Target, the human B-cell-attracting C-X-C motif chemokine 13: VLEVYYTSLRCRCVQESSVFIPRRFIDRIQILPRGNGCPRKEIIVWKKNKSIVCVDPQAEWIQRMMEVLRKRSSSTLPVPVFKRKIP

Starting antibody Fv: VH: EVQLLESGGGLVQPGGSLRLSCAASGFTFINYEMSWVRQAPGKGLEWVSSIARYSGKTYYADSVKGRFTISRDNSKNTLYLQMNSLRAEDTAVYYCARKGLFTSSSPYDGDVWGQGTTVTVSS VL: QAVLTQPASLSASPGASASLTCTLRSGIDVDFLSVYWYQQKPGSPPQYLLRYLSDSLKQQGSGVPSRFSGSKDASANAGILLISGLQSEDEADYYCMIYDGHNMVFGGGTKLTVL

Computed backbone of the complex, before any changes:
């Protein structure tokens, strides 16, 4: 199936937020690497209340949270992280 | 070299308007969140406004909401602050600031502040 | 509404160390926030010193000597600026800052006197 790329960027996120989201509210974190018509990395947080937040990859809290989750994967049920998910 | 140069400050009467500019050079401007921070004479630092990278979504301190408008022209690498309905308490040095890229440890991707431009609001 | 509290003043001797604290009062754990530090001398703009999130996620400002370093006190929910080997030119006002989302929140500043 042919996928058509536009002259515009094919990024999923229009606006990005740096607002802290406590771990207890997060269902999963989706990481979209650069590519497929988007020149930038995107981080999408799926909240337990079913809302979706595009998080600025430069937000300090998300980088720290991923660092903490990586170090503690064996001691707690971590928040799931997915590299790519197409809705 | 990364540089931020503010201009447009001056003396203005209460109720007047000024437009501040910040010329940016030495970096890919659209990739960075930008802010205005002010310092009244003899006082500490106070955040005024920010504008997000890419989308350009804007954020304001309560003290300036409805009176100040931050904007950016990515084609000219320039940040703006339109200040309307100025009050004496808006008297300050206004700094342009670039938020550093957190995922880089390079000093060239860190925070950068300009030298400031002085706004004086008095009758 | 995040609030950063700094002591108003601190004195220390040349060659000693100074530990400047920056206490965050908010629903946010300081462990998830970079604490930014700035030095300001009279008549000059603030100069960025460093930011500290963790030992692996930190940044020294351009030209800032390694005797300036950041850390955190988790029990106090505070950021710390350590200045070792104090020199007379370190006498200045020091501000901490955090991002609360897109808002910059500054502490009130600490005047460091080197005697």
């Amino acid at each position: 199936v042919l996928e058509v790329y536009y002259t515009s960027l094919r990024c999923r996120c229009v606006q990005e937020s740096s607002v802290f989201i406590p771990r207890r509210f997060i269902d999963r974190i989706q990481i979209l690497p650069r590519g497929n018509g988007c020149p930038r990395k995107e981080i999408i947080v799926w909240k337990k209340n079913k809302s979706i937040v595009c998080v600025d990859p430069q937000a300090e809290w998300i980088q720290r949270m991923m660092e903490v989750l990586r170090k503690r994967s064996s001691s707690t049920l971590p928040v799931p992280v997915f590299k790519r998910k197409i809705p | 070299e990364v540089q931020l140069l503010e201009s447009g400050g001056g003396l203005v009467q209460p109720g007047g308007s000024l437009r501040l500019s910040c010329a940016a050079s030495g970096f890919t401007f659209i990739n960075y969140e930008m802010s205005w921070v002010r310092q009244a004479p003899g006082k500490g630092l106070e955040w005024v406004s920010s504008i997000a990278r890419y989308s350009g979504k804007t954020y304001y301190a309560d003290s300036v909401k409805g009176r100040f408008t931050i904007s950016r022209d990515n084609s000219k690498n320039t940040l703006y602050l339109q200040m309307n309905s100025l009050r004496a308490e808006d008297t300050a040095v206004y700094y342009c600031a670039r938020k550093g890229l957190f995922t880089s440890s390079s000093p060239y991707d860190g925070d950068v502040w300009g030298q400031g431009t002085t706004v004086t609001v008095s009758s | 509404q995040a609030v950063l509290t700094q002591p108003a003043s601190l004195s220390a001797s040349p060659g000693a160390s100074a530990s400047l604290t920056c206490t965050l009062r908010s629903g946010i754990d300081v462990d998830f926030l970079s604490v930014y530090w700035y030095q300001q001398k009279p008549g000059s703009p603030p100069q960025y010193l460093l930011r500290y999130l963790s030992d692996s996620l930190k940044q020294q400002g351009s030209g800032v000597p390694s005797r300036f370093s950041g850390s955190k006190d988790a029990s106090a929910n505070a950021g710390i600026l350590l200045i070792s080997g104090l020199q007379s030119e370190d006498e200045a006002d020091y501000y901490c800052m955090i991002y609360d989302g897109h808002n910059m929140v500054f502490g009130g500043g600490t005047k460091l006197t080197v005697l």

The site joins target loops, including Q15, S18, F20 and D56 to A59, with a helix bearing E60, W61, Q63, R64, M65 and E67. Binder residues are marked heavy or light, and unmarked residues are the target's. Numbering runs sequentially along each chain, not by an antibody scheme. Every structure and binding outcome here is computed, and none is measured.

## Mutant 1

Problem: Describe the change in predicted affinity from heavy F to Y at position 102, light F to Y at 32, and light H to D at 102.

Solution: It holds about steady, and the start remains the parent sequence. Heavy Y102 adds a hydrogen bond to E60, and light Y32 reaches W61. Possibly offsetting this, light D102 sits near the similarly negative D56, and heavy T103 releases Q58.

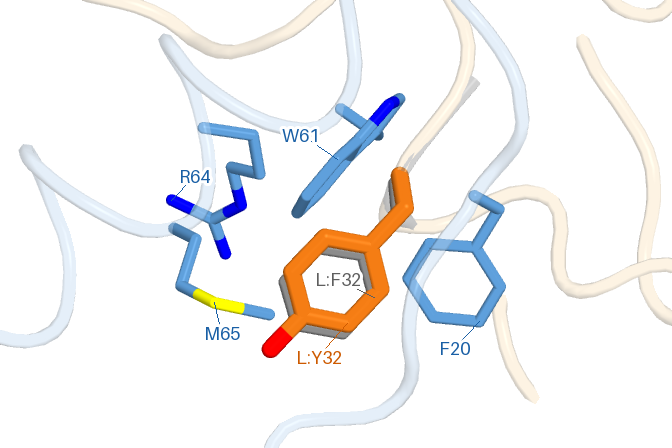
Light F to Y at 32 beside target F20, W61, R64 and M65, with the old side chain gray, the new orange and the target blue. The close-ups each come from a single predicted structure, whose polar contacts are dashed; the discussion ignores those that don't recur across predictions.

## Mutant 2

Problem: Up, down, or flat: predicted binding after heavy L to N at position 101, heavy F to Y at 102, and light S to A at 34?

Solution: Up, and this becomes the parent sequence. The amide of heavy N101 hydrogen bonds to Q58, which leucine's side chain cannot do, while light A34 stays against E60. Heavy positions 102 and 103 lose their bonds to Q58, however, so the contacts only partly explain the gain.

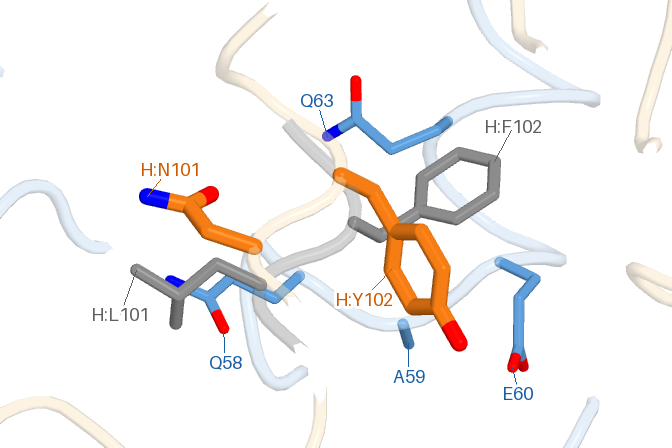
Heavy L to N at 101 and F to Y at 102, with target Q58, E60 and Q63.

## Mutant 3

Problem: Would you expect heavy K to N at position 57, heavy T to D at 103, and light F to Y at 32 to loosen the binder's hold?

Solution: No, the predicted hold tightens, and all three swaps carry forward. Two marginal contacts become specific: heavy N57 hydrogen bonds to Q15, and heavy D103 bonds to Q58 and pairs with positive R34. Light Y32 keeps the same neighbours, so the heavy swaps seem the likelier contributors.

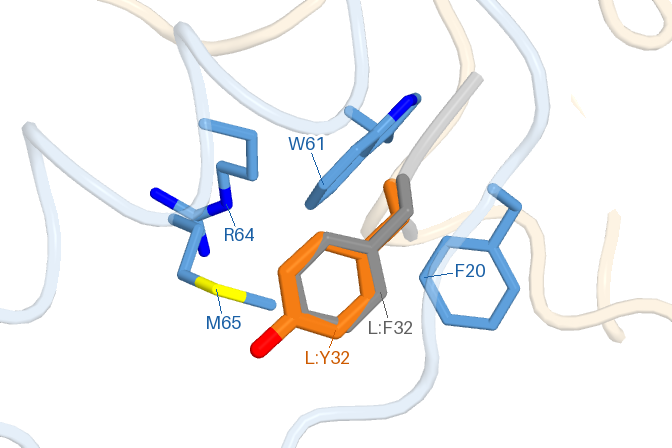
Light F to Y at 32, with target F20, W61, R64 and M65.

## Mutant 4

Problem: Is the effect on predicted affinity positive, negative, or null for heavy Y to S at position 102, light Y to D at 32, and light H to V at 102?

Solution: Strongly negative, so the parent sequence stays. No reliable pose emerges. The swaps remove rings lying against E60, F20 and S18 respectively, which may sacrifice too much packing.

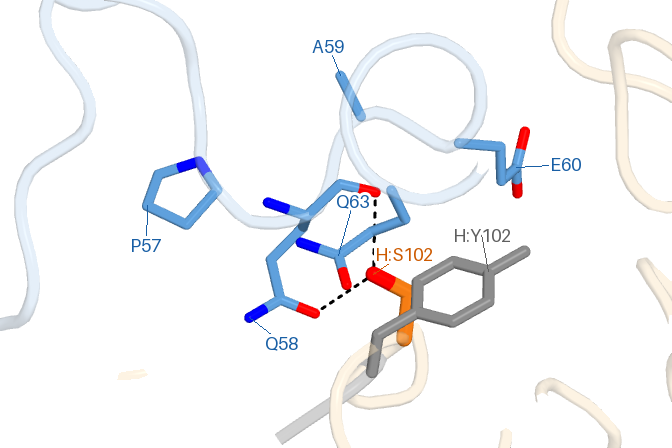
Heavy Y to S at 102, with target Q58, E60 and Q63.

## Mutant 5

Problem: Should I expect heavy N to Q at position 101, light G to L at 101, and light H to Y at 102 to boost binding?

Solution: No, expect a steep decline, and the swaps are dropped. Heavy Q101 still meets Q58, light Y102 keeps the bond to S18's backbone, and light L101 rests on V19, so local contacts explain little. Elsewhere, heavy N57 and heavy K99 lose hydrogen bonds, which may contribute.

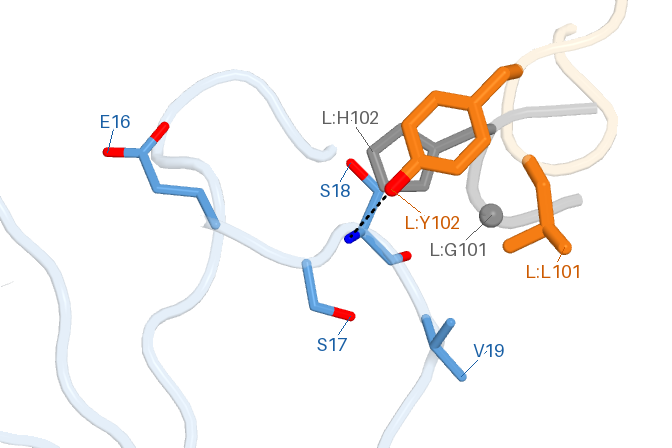
Light G to L at 101 and H to Y at 102, with target E16 to V19.

## Mutant 6

Problem: Could you say whether heavy R to Y at position 53, light L to R at 57, and light H to L at 102 are favourable for binding?

Solution: They are predicted to be very unfavourable and are not kept. The binder cannot be placed confidently. Tyrosine cannot replace heavy R53's salt bridges to E16 and D56, nor leucine the hydrogen bond from light H102 to S18. Light L57's packing against Q63 and E67 may also suffer.

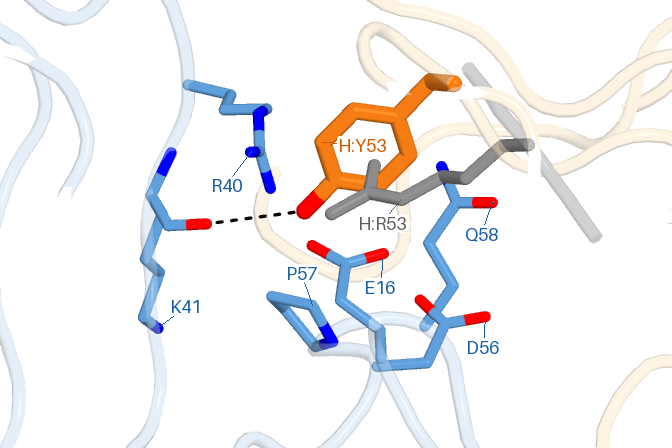
Heavy R to Y at 53, with target E16, R40, D56 and Q58.

## Mutant 7

Problem: Describe the change in predicted affinity from heavy N to H at position 101, heavy D to H at 103, and light L to Y at 53.

Solution: It falls sharply, and the parent sequence stands. With the pose uncertain, explanations are tentative. Heavy H103 lacks the negative charge that pairs with R34, and the other new rings may crowd Q58, E60 and R64.

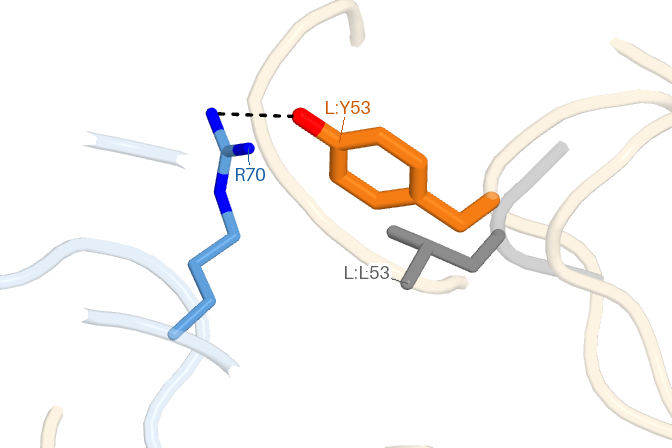
Light L to Y at 53 with target R70, the old binder overlaid on the new pose.

## Mutant 8

Problem: Up, down, or flat: predicted binding after heavy K to R at position 99, heavy Y to S at 102, and light Y to D at 32?

Solution: Roughly flat, so the parent sequence stays. Heavy R99 preserves the E60 salt bridge, and heavy S102 bonds to the backbone from Q58 to E60, perhaps compensating for light D32 retaining only F20. Mutant 4 shares two of these swaps, suggesting that light V102 hurts there or heavy R99 compensates here.

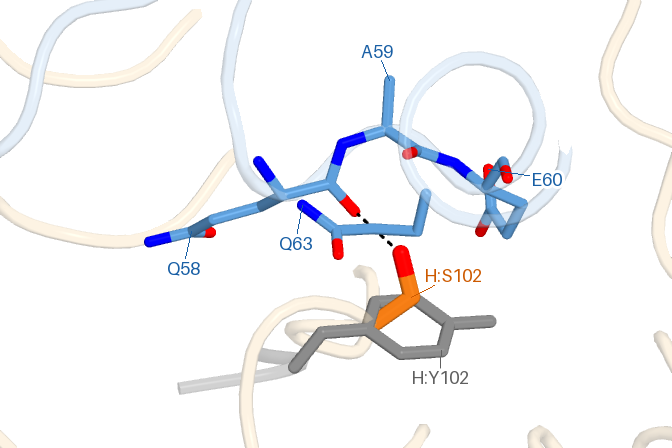
Heavy Y to S at 102, with target Q58, A59, E60 and Q63.

## Mutant 9

Problem: Would you expect heavy N to L at position 101, light Y to W at 32, and light L to K at 53 to loosen the hold?

Solution: Yes, the predicted hold loosens greatly, and nothing carries forward. There is no dependable pose to inspect. In the parent sequence, light L53 lies against E60 and R64, where lysine might be repelled by the arginine or be costly to bury.

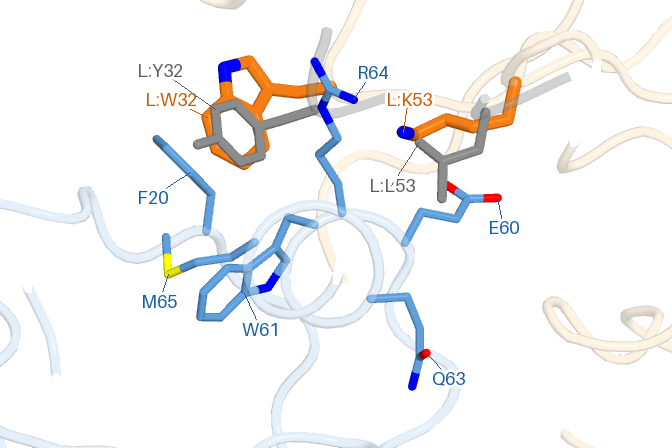
Light Y to W at 32 and L to K at 53, with target F20, E60, W61 and R64.

## Mutant 10

Problem: Is the effect on predicted affinity positive, negative, or null for heavy N to L at position 101, light Y to F at 32, and light H to N at 102?

Solution: About null, leaving the parent sequence in place. Heavy L101 and light F32 preserve the packing, although light N102 only grazes S18. Heavy L101 is tolerated here, which shifts suspicion in mutant 9 toward the light swaps.

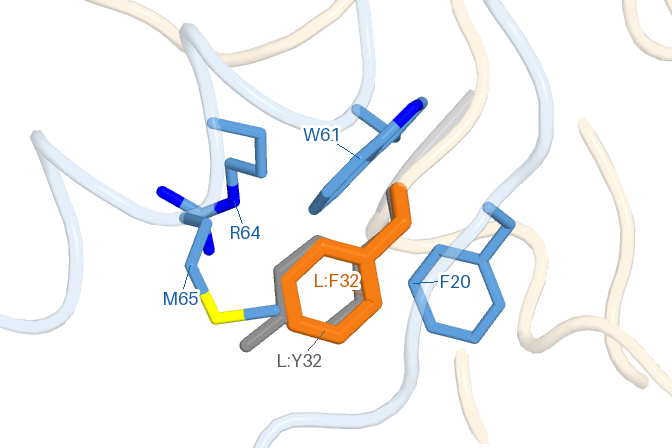
Light Y to F at 32, with target F20, W61, R64 and M65.

## Mutant 11

Problem: Should I expect heavy F to V at position 29, heavy E to L at 33, and light H to D at 102 to boost binding?

Solution: Yes, a slight boost is predicted, making this the parent sequence. Heavy L33 removes a negative charge near D56, plausibly easing repulsion. Light D102 introduces another but hydrogen bonds to S18. Heavy position 29 has no consistent contact before or after, and no swap can be credited alone.

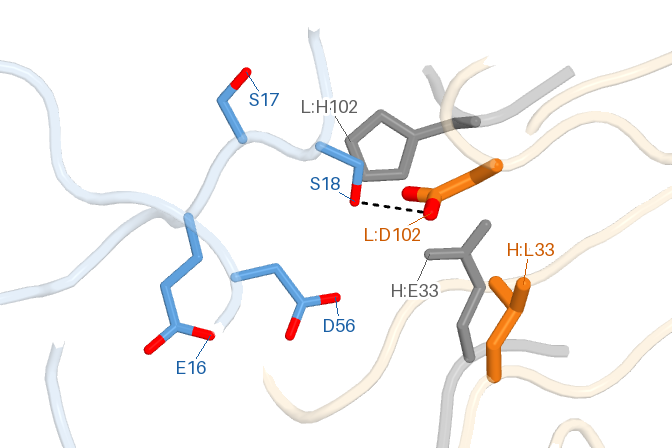
Heavy E to L at 33 and light H to D at 102, with target S18 and D56.

## Mutant 12

Problem: Could you say whether heavy Y to N at position 108, heavy D to H at 111, and light N to Y at 103 are favourable for binding?

Solution: They are predicted to be about neutral and are not kept. Neither the old nor the new residues engage the target consistently, which probably explains it.

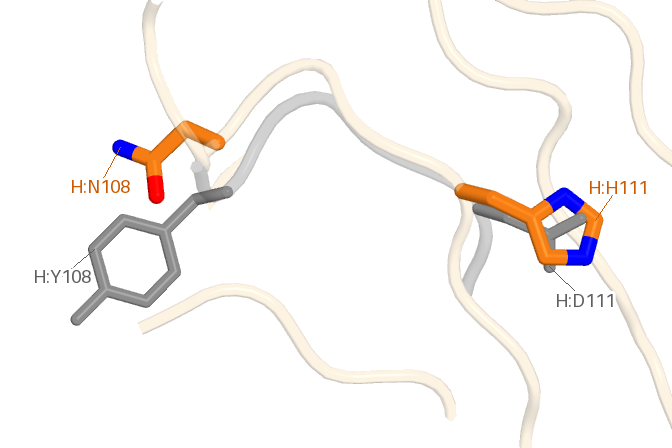
Heavy Y to N at 108 and D to H at 111, with no target residue close enough to draw.

## Mutant 13

Problem: Describe the change in predicted affinity from heavy K to Q at position 99, heavy Y to Q at 102, and light S to D at 54.

Solution: It falls steeply, so the parent sequence stays. The pose is unreliable, but both heavy swaps alter partners of E60, removing a positive charge and a ring. Light D54 may also repel E67, to which the serine hydrogen bonds.

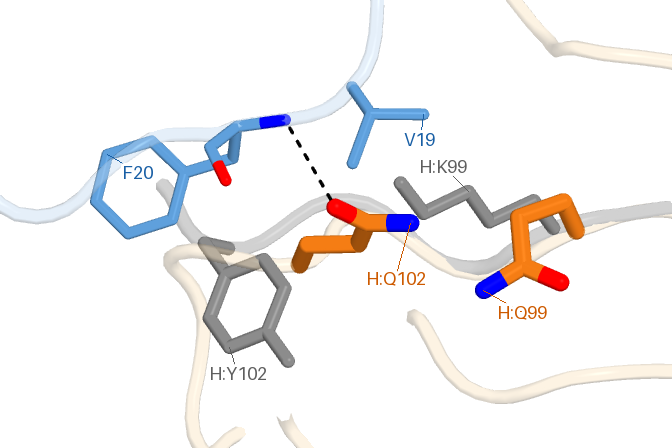
Heavy K to Q at 99 and Y to Q at 102 with target V19 and F20, the old binder overlaid on the new pose.

## Mutant 14

Problem: Up, down, or flat: predicted binding after heavy R to N at position 53, light Y to W at 32, and light G to L at 101?

Solution: Slightly down, and the swaps are dropped. Heavy N53 loses the D56 salt bridge, a plausible cost. Light W32 keeps tyrosine's neighbours, and light L101 adds packing against S18 and V19. Tryptophan's apparent tolerance points toward light K53 in mutant 9, without proving it responsible.

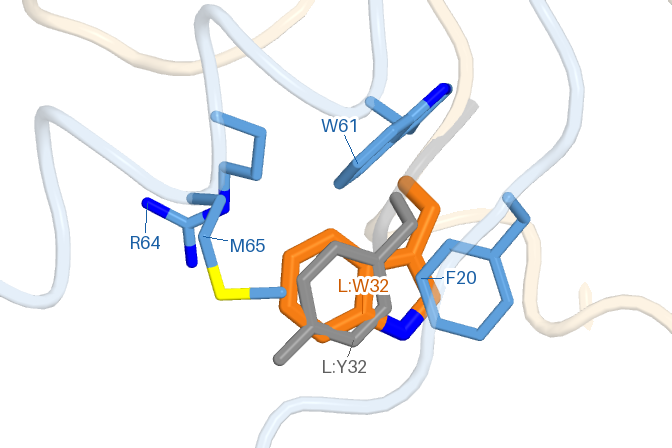
Light Y to W at 32, with target F20, W61, R64 and M65.

## What the target wants

The best design is mutant 11, predicted to bind far better than the start: VH: EVQLLESGGGLVQPGGSLRLSCAASGFTVINYLMSWVRQAPGKGLEWVSSIARYSGNTYYADSVKGRFTISRDNSKNTLYLQMNSLRAEDTAVYYCARKGNYDSSSPYDGDVWGQGTTVTVSS VL: QAVLTQPASLSASPGASASLTCTLRSGIDVDYLAVYWYQQKPGSPPQYLLRYLSDSLKQQGSGVPSRFSGSKDASANAGILLISGLQSEDEADYYCMIYDGDNMVFGGGTKLTVL

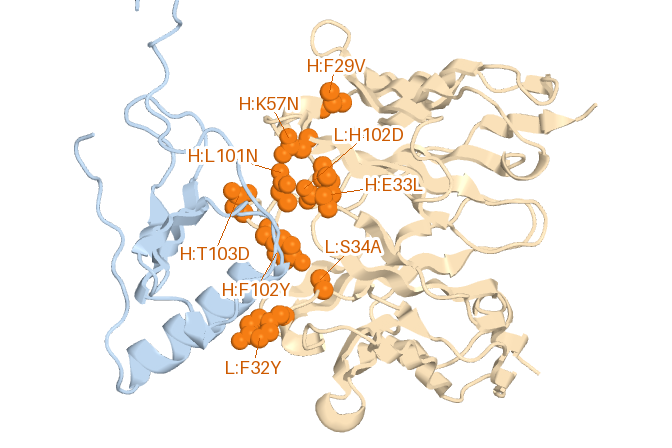
The final complex, with the target pale blue, the binder pale orange and side chains that differ from the start as orange spheres.

The predictions favor complementary charges: heavy R53 with D56, heavy K99 (or arginine) with E60, heavy D103 with R34, and light D31 with R64. They also favor neutral hydrogen-bonding partners: heavy N57 for Q15, heavy Y102 and light Y36 for E60, and light S54 and S56 for E67. Packing comes from heavy N101 against Q58, light L53 and L57 along the helix, and an aromatic at light 32 against F20, W61, R64 and M65.

Because the swaps come in groups, the cautions are inferences. The predictions argue against valine, leucine or tyrosine at light 102, where histidine, asparagine and aspartate are tolerated. They also disfavor lysine or tyrosine at light 53, an acid facing E67, and removing both heavy partners of E60 together.